Reading an antibody interface on a PEGA domain

The target is a bacterial PEGA domain-containing protein, possibly just one domain of it.

Target sequence: MEHVIVRFPESRIVFIDGAEGGITNRRLRVDEGTHTFKLADPKDYTPNWRRPTVTGTNPNKPMEVIFEKIQV

The site combines strand residues F15, T36 and K38 with loop residues D17, G18, D41, K43 and T46 through R51. The binder is an antibody Fv.

Starting design: VH: QVQLQQSGAELMKPGASVKISCKATGYTFSNADMEWVKQRPGHGLEWIGEIELSSGSAHYNEKFKGKATFTADKSSNTAYMQLSSLTSEDSAVYYCARTDWRDGIPMEYWGQGTSVTVSS VL: DIKMTQSPSSMYASLGERVTITCKASQDIGDDLNWFQQKPGKSPKTLIYRASTLFDGVPSRFSGSGSGQDYSLTISSLEYEDMGIYYCLQDYDYRYTFGSGTKLEIK

The predicted pose of the binder on its target:
Amino acid sequence: MEHVIVRFPESRIVFIDGAEGGITNRRLRVDEGTHTFKLADPKDYTPNWRRPTVTGTNPNKPMEVIFEKIQV
Amino acid sequence: QVQLQQSGAELMKPGASVKISCKATGYTFSNADMEWVKQRPGHGLEWIGEIELSSGSAHYNEKFKGKATFTADKSSNTAYMQLSSLTSEDSAVYYCARTDWRDGIPMEYWGQGTSVTVSS
Amino acid sequence: DIKMTQSPSSMYASLGERVTITCKASQDIGDDLNWFQQKPGKSPKTLIYRASTLFDGVPSRFSGSGSGQDYSLTISSLEYEDMGIYYCLQDYDYRYTFGSGTKLEIK
Repeated sequence: MEHVIVRFPESRIVFIDGAEGGITNRRLRVDEGTHTFKLADPKDYTPNWRRPTVTGTNPNKPMEVIFEKIQV
Repeated sequence: QVQLQQSGAELMKPGASVKISCKATGYTFSNADMEWVKQRPGHGLEWIGEIELSSGSAHYNEKFKGKATFTADKSSNTAYMQLSSLTSEDSAVYYCARTDWRDGIPMEYWGQGTSVTVSS
Repeated sequence: DIKMTQSPSSMYASLGERVTITCKASQDIGDDLNWFQQKPGKSPKTLIYRASTLFDGVPSRFSGSGSGQDYSLTISSLEYEDMGIYYCLQDYDYRYTFGSGTKLEIK
């Protein structure tokens, strides 16, 4: 069981592999392996999605998955 | 196997509207986006926009706002693009293409294209 | 929007030659670069995604390389069936943008 934080300047629903997986800026749990992350609408963020391989994490050292806010 | 079947060629007059369909068949019921792409000779491929098939949420290339409108019918697995106020600049082949973002492969499957010809 | 500058716009090559087509992004897009092939009269087909991963069923003579802003598609030994137009596409931003295309013809 791995740990991630999806970073974004505001609270946003996070989708992980097609399913609602949590909220930005909170610690989330995923299985070890490659996962696709994206945010709920509006499309005011970049990149379009993130596809990291998540391994070697723990609750005190989560992987950060970063989305930046853009002007759309 | 996902297959995308588009409606047939259209001969249109200036000022009219046309509606192109794109029917998905095969295995996939995943949350996916339907992309729409324009191709004119000498202009390559242009992304028009997309519609999320599960929610009907649409996002448009700024260049095509007011020109294109997307809808979808989940019960028939069919996406639609309407082009309004047609001019000769709209004469092109229009493609639908399906993106399942979970795989991280944009426009993984393409329709066969729909030719729209606007007479001058 | 992210601009994709593709070159050359067209080229002639002989059977068995090594062919390289390039694409440059106006900003860092990581590995979010894809290559498509469009044969005459057909719709585009995916060749390569994530800059360097071959799509299922694509011959191993095709390869992709690059990261950041500079990307290449290489055909190690040109075959007759490879004629067509090649496009790059960035999917870093949901507002997808294509390169202008490279028409590949065999002499």

H: and L: mark the binder's heavy and light chains, each numbered sequentially; residues without a prefix are the target's. Every structure and binding effect here, however believable, is computed rather than measured. Each step is compared with the baseline, the best design so far.

Step 1. Q: H:W101, in CDR-H3, lies against F15, D17, G18, T36, K38 and W49, while L:D91, in CDR-L3, rests on W49. Is H:W101I/L:D91P predicted to improve binding, or is it a liability? A: A liability, and no reliable pose emerges. Isoleucine offers less surface than tryptophan and proline constrains the backbone, so either could be responsible.

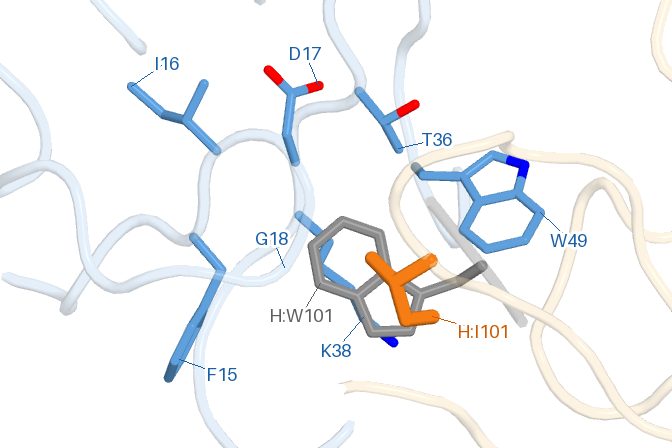
H:W101I beside F15, D17, G18, T36, K38 and W49, with the old side chain gray, the new one orange and target residues blue. Each close-up shows one of several predicted models, with close polar atoms joined by dashes; the text counts only contacts that most of the models share.

Step 2. Q: H:H59, in CDR-H2, hydrogen-bonds to D41 and leans on K43. What consequence does H:H59W have for predicted binding? A: It becomes much weaker, with no dependable placement on the target. The larger ring probably cannot fit while preserving the bond to D41.

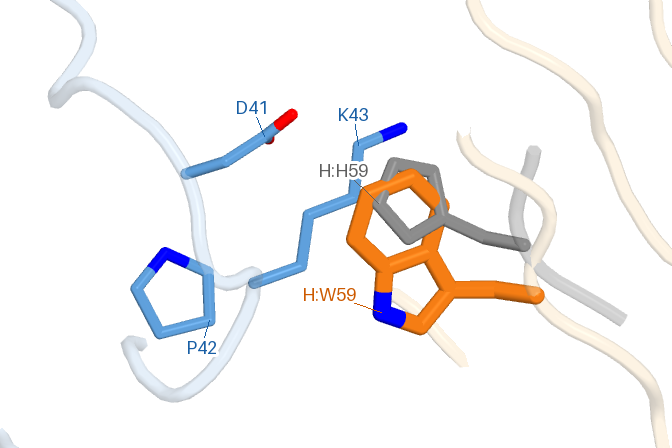
H:H59W near D41, P42 and K43.

Step 3. Q: H:N31, in CDR-H1, grazes G18, and L:R95, in CDR-L3, grazes I70 and Q71. Is H:N31T/L:R95K a tighter or a looser predicted binder than the baseline? A: Far looser, and its pose is uncertain. Such faint contacts do not explain the drop, and we cannot separate the replacements.

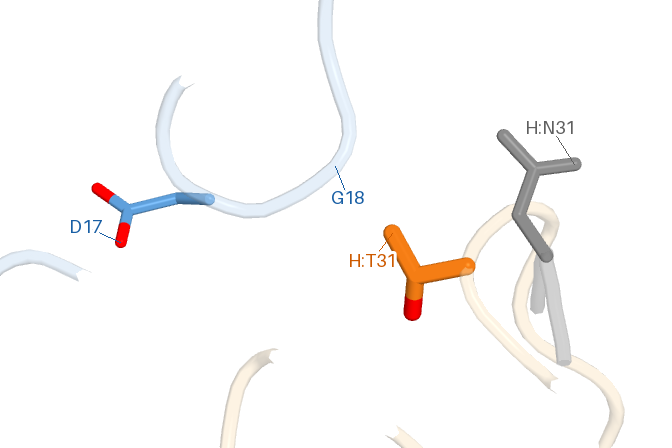
H:N31T near D17 and G18.

Step 4. Q: L:D91 rests on W49, and L:R95 brushes I70 and Q71. Up, down or flat: predicted binding after L:D91I/L:R95H? A: Sharply down, without a trustworthy pose. Each replacement removes a charge and may disturb CDR-L3, but neither is isolated here.

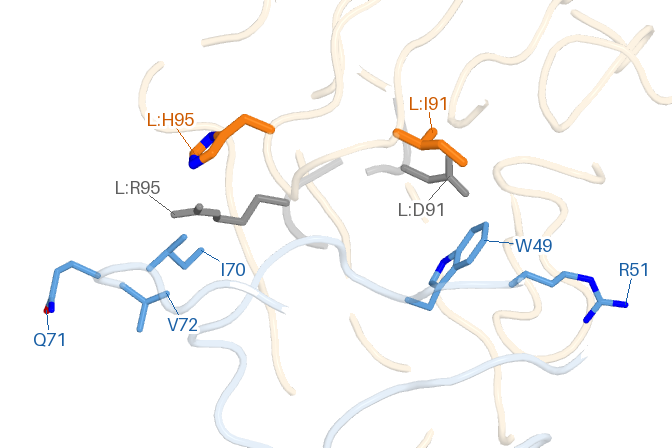
L:D91I/L:R95H with W49, R51, I70, Q71 and V72.

Step 5. Q: H:S57, in CDR-H2, hydrogen-bonds to D41. Frankly, is H:S57K good or bad news for predicted binding? A: Bad news. The lysine only skims D41, and the hydrogen bond is gone. Opposite charges look attractive, but the short serine apparently places its donor better.

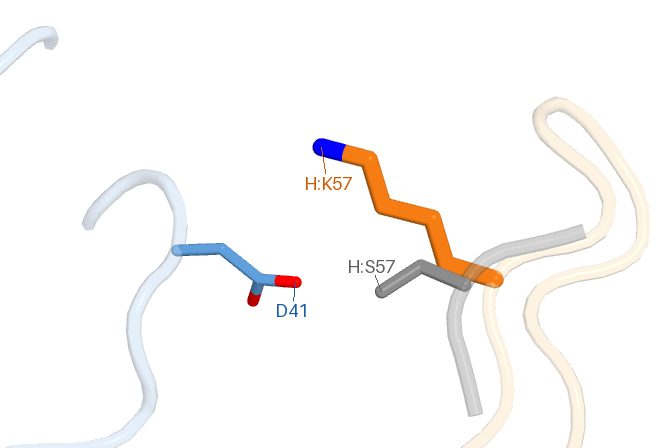
H:S57K beside D41.

Step 6. Q: L:Y94, in CDR-L3, packs against K43. In what direction, if any, would L:Y94T move predicted binding? A: Steeply downward, leaving no convincing pose. An aromatic face can support lysine's long side chain, and threonine is probably too short to do so.

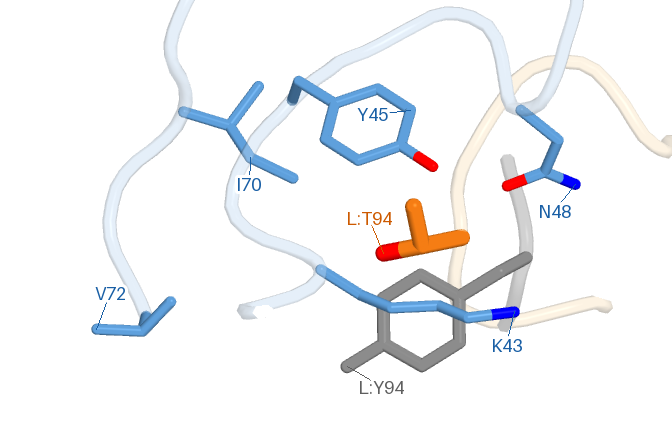
L:Y94T with K43, Y45 and N48.

Step 7. Q: L:D32, in CDR-L1, forms a salt bridge with R51. Does L:D32E help or hinder predicted binding? A: It helps, and this becomes the baseline. The glutamate keeps the charge but loses the bridge, making only glancing contact with W49. The contacts do not explain the gain.

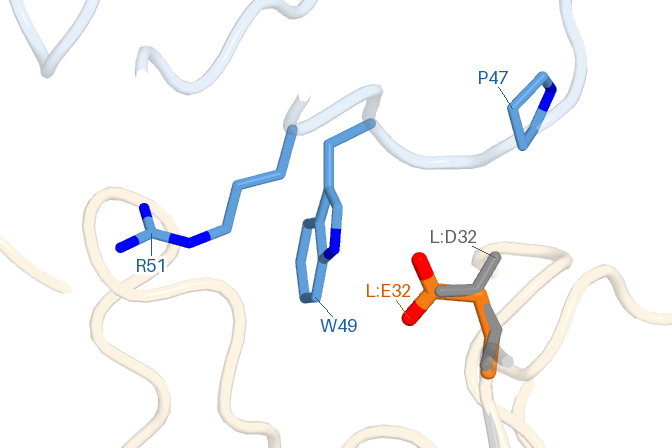
L:D32E near P47, W49 and R51.

Step 8. Q: H:D103, in CDR-H3, just reaches R51. What does H:D103W do to predicted binding? A: It weakens it greatly, and no pose can be trusted. Adding bulk and removing an acid near an arginine may both be costly.

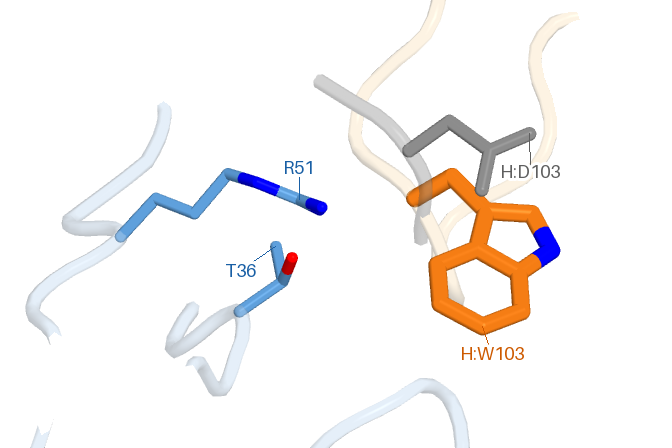
H:D103W near T36 and R51.

Step 9. Q: H:T99, in CDR-H3, sits against W49. Is the H:T99I variant expected to bind more tightly or more loosely? A: More loosely. Isoleucine still meets W49, but H:R102 loses its packing on G18. The larger side chain may nudge the loop out of position.

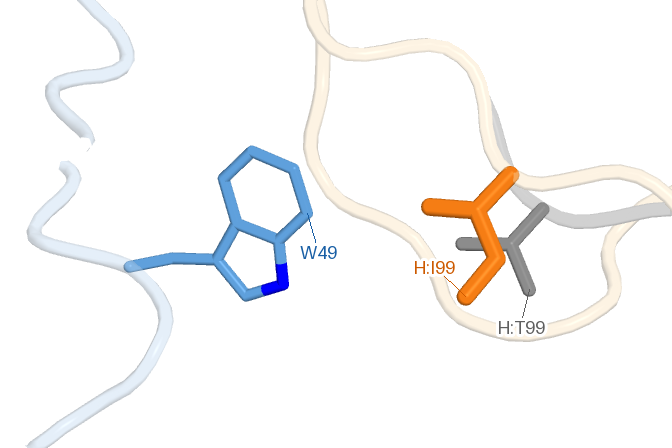
H:T99I beside W49.

Step 10. Q: H:G104, in CDR-H3, has only fleeting contact with W49. Is predicted binding up, down or flat after H:G104A? A: Up, and we carry it forward. Alanine now packs against W49. Its methyl group probably fills a small gap, and may also steady the loop.

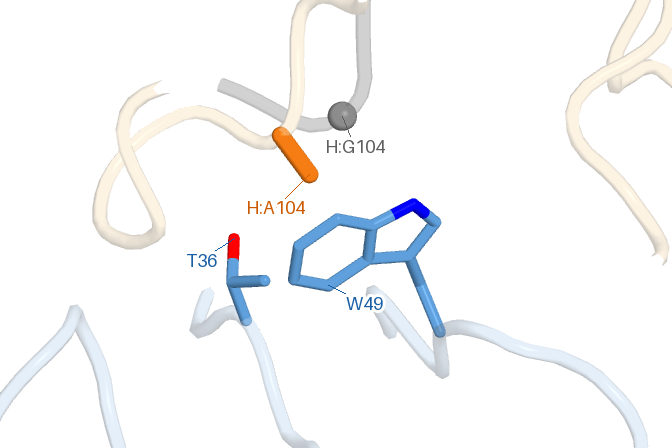
H:G104A with T36 and W49.

Step 11. Q: In the current baseline, L:D91 only brushes N48 and W49. What sort of news is L:D91L for predicted binding? A: Very bad news. Leucine does pack on W49, and H:N31, H:H59 and H:W101 gain contacts. However, the H:E50 salt bridge to K43, the H:W101 contact with F15 and the H:R102 backbone bond to T36 all disappear. With proline and isoleucine also in losing variants, the aspartate may help hold the interface in register.

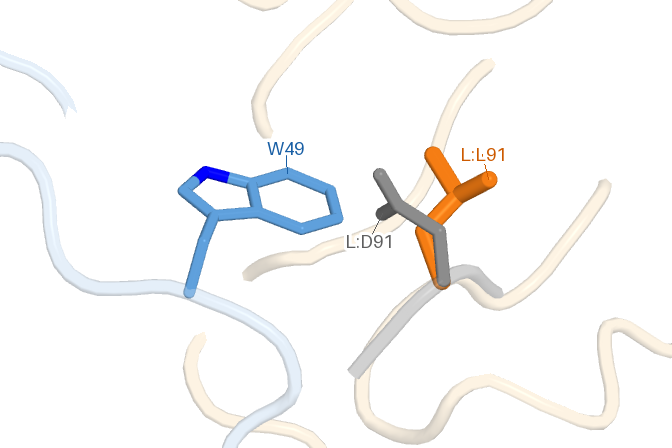
L:D91L beside W49.

Step 12. Q: H:W101 now covers F15, K38 and W49, while H:D103 skims T36 and R51. Which way, if any, would H:W101Y/H:D103T move predicted binding? A: Far downward. Tyrosine keeps F15 and K38 but misses W49, threonine has no lasting contact, and H:R102 loses its bond to T36. New contacts with D41 and K43 apparently cannot compensate. This step alone cannot apportion the loss.

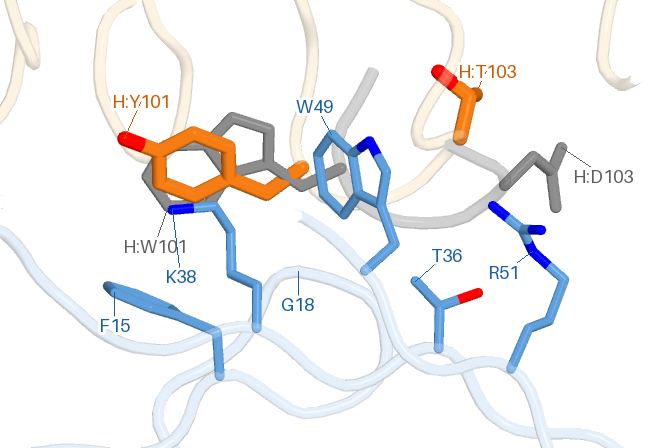
H:W101Y/H:D103T with F15, T36, K38, W49 and R51.

Step 13. Q: H:R102, in CDR-H3, packs on D17 and bonds through its backbone to T36; L:G30, in CDR-L1, has no stable target contact. Is H:R102K/L:G30E an asset or a liability for predicted binding? A: An asset, and both replacements enter the baseline. Lysine keeps the arginine's contacts, L:E30 forms a salt bridge with the target's R50, and H:E52 gains one with K43. The added charge pairing is a plausible cause, though neither replacement is tried alone.

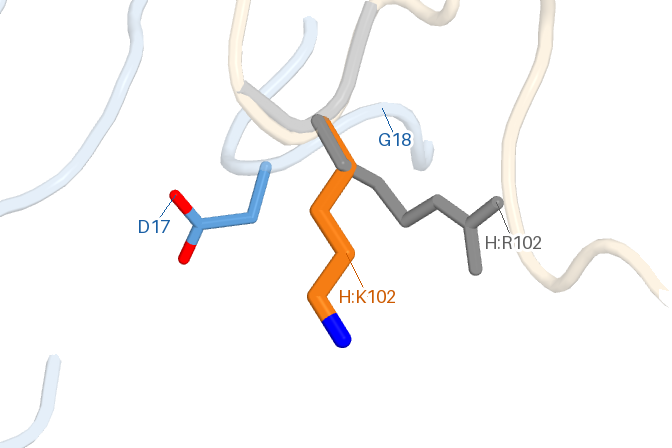
H:R102K near D17 and G18.

Step 14. Q: L:D93, in CDR-L3, lightly touches N48. What consequence does L:D93S have for predicted binding? A: Essentially none, so the baseline stays. Serine touches N48 just as lightly, suggesting that this charge contributes little.

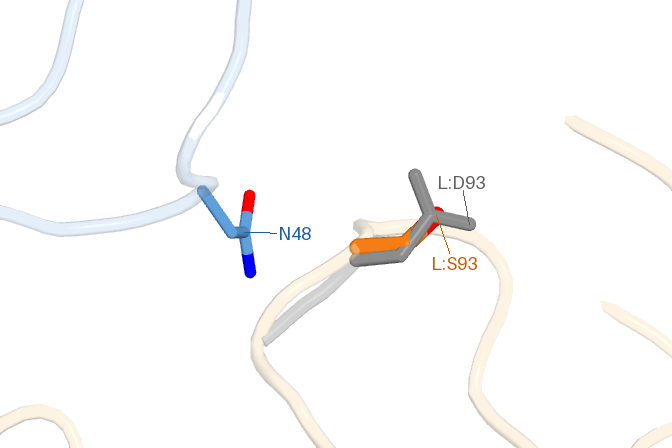
L:D93S beside N48.

Step 15. Q: H:W101 rests on F15, K38 and W49. Is H:W101Y on its own a tighter or a looser predicted binder? A: Much looser. Tyrosine reaches the same residues, but the H:E52 salt bridge to K43 is lost. The smaller, more polar ring probably fills this surface less well, which also fits the earlier losses involving this position.

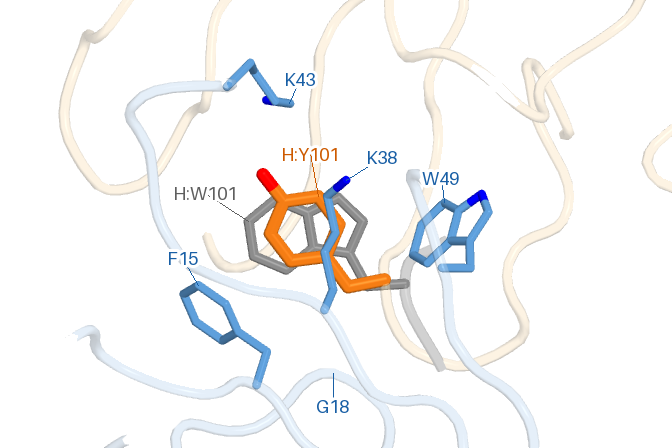
H:W101Y with F15, G18, K38, K43 and W49.

Step 16. Q: H:N31 now hydrogen-bonds to the G18 backbone, and H:W101 covers F15, K38 and W49. Up, down or flat: predicted binding after H:N31Y/H:W101Y? A: Down, though less than with H:W101Y alone. H:Y31 gives up G18, packs on F15 and E20, and hydrogen-bonds to E20, while H:Y101 keeps the tryptophan's partners. K43 swaps its salt bridge from H:E52 to H:D33, and H:H59 loses its bond to D41. H:N31Y seems to offset part of the damage, but is untested alongside the tryptophan.

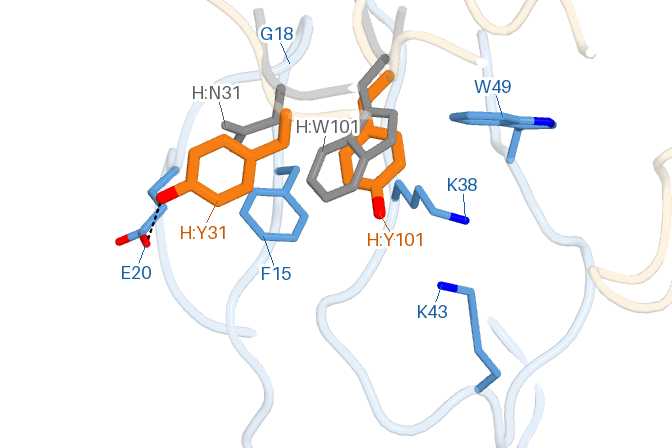
H:N31Y/H:W101Y with F15, G18, E20, K38, K43 and W49.

The best design is the baseline from step 13, carrying H:R102K/H:G104A/L:G30E/L:D32E. It is predicted to bind far better than the start, and its modelled interface is confident.

Final design: VH: QVQLQQSGAELMKPGASVKISCKATGYTFSNADMEWVKQRPGHGLEWIGEIELSSGSAHYNEKFKGKATFTADKSSNTAYMQLSSLTSEDSAVYYCARTDWKDAIPMEYWGQGTSVTVSS VL: DIKMTQSPSSMYASLGERVTITCKASQDIEDELNWFQQKPGKSPKTLIYRASTLFDGVPSRFSGSGSGQDYSLTISSLEYEDMGIYYCLQDYDYRYTFGSGTKLEIK

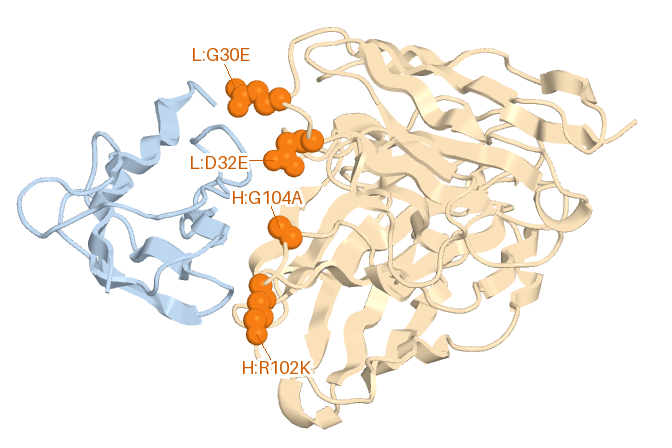
The final complex, with the target pale blue, the binder pale orange and side chains that differ from the start as orange spheres.

So what does this target want? Around F15, K38 and W49, the predictions favor a broad tryptophan at H:101, with small side chains completing the packing on W49: threonine at H:99 and alanine at H:104. At D41 they favor compact hydrogen-bonding partners, H:S57 and H:H59, and at K43 the aromatic L:Y94, with the acidic H:E52 nearby.

Backbone hydrogen bonds also carry the modelled interface, joining H:N31 to G18, H:K102 to T36 and L:Y92 to N48. Near the target's R50 and R51, the predictions favor glutamate at L:32 and, as part of a paired replacement, at L:30.

They argue against shrinking H:W101 or L:Y94, enlarging H:S57, H:H59 or H:T99, and putting hydrophobic bulk in place of L:D91 or H:D103. A faint contact does not make a position safe to change: L:D93 tolerates serine, but L:D91, just as lightly engaged, is best kept as aspartate on these predictions.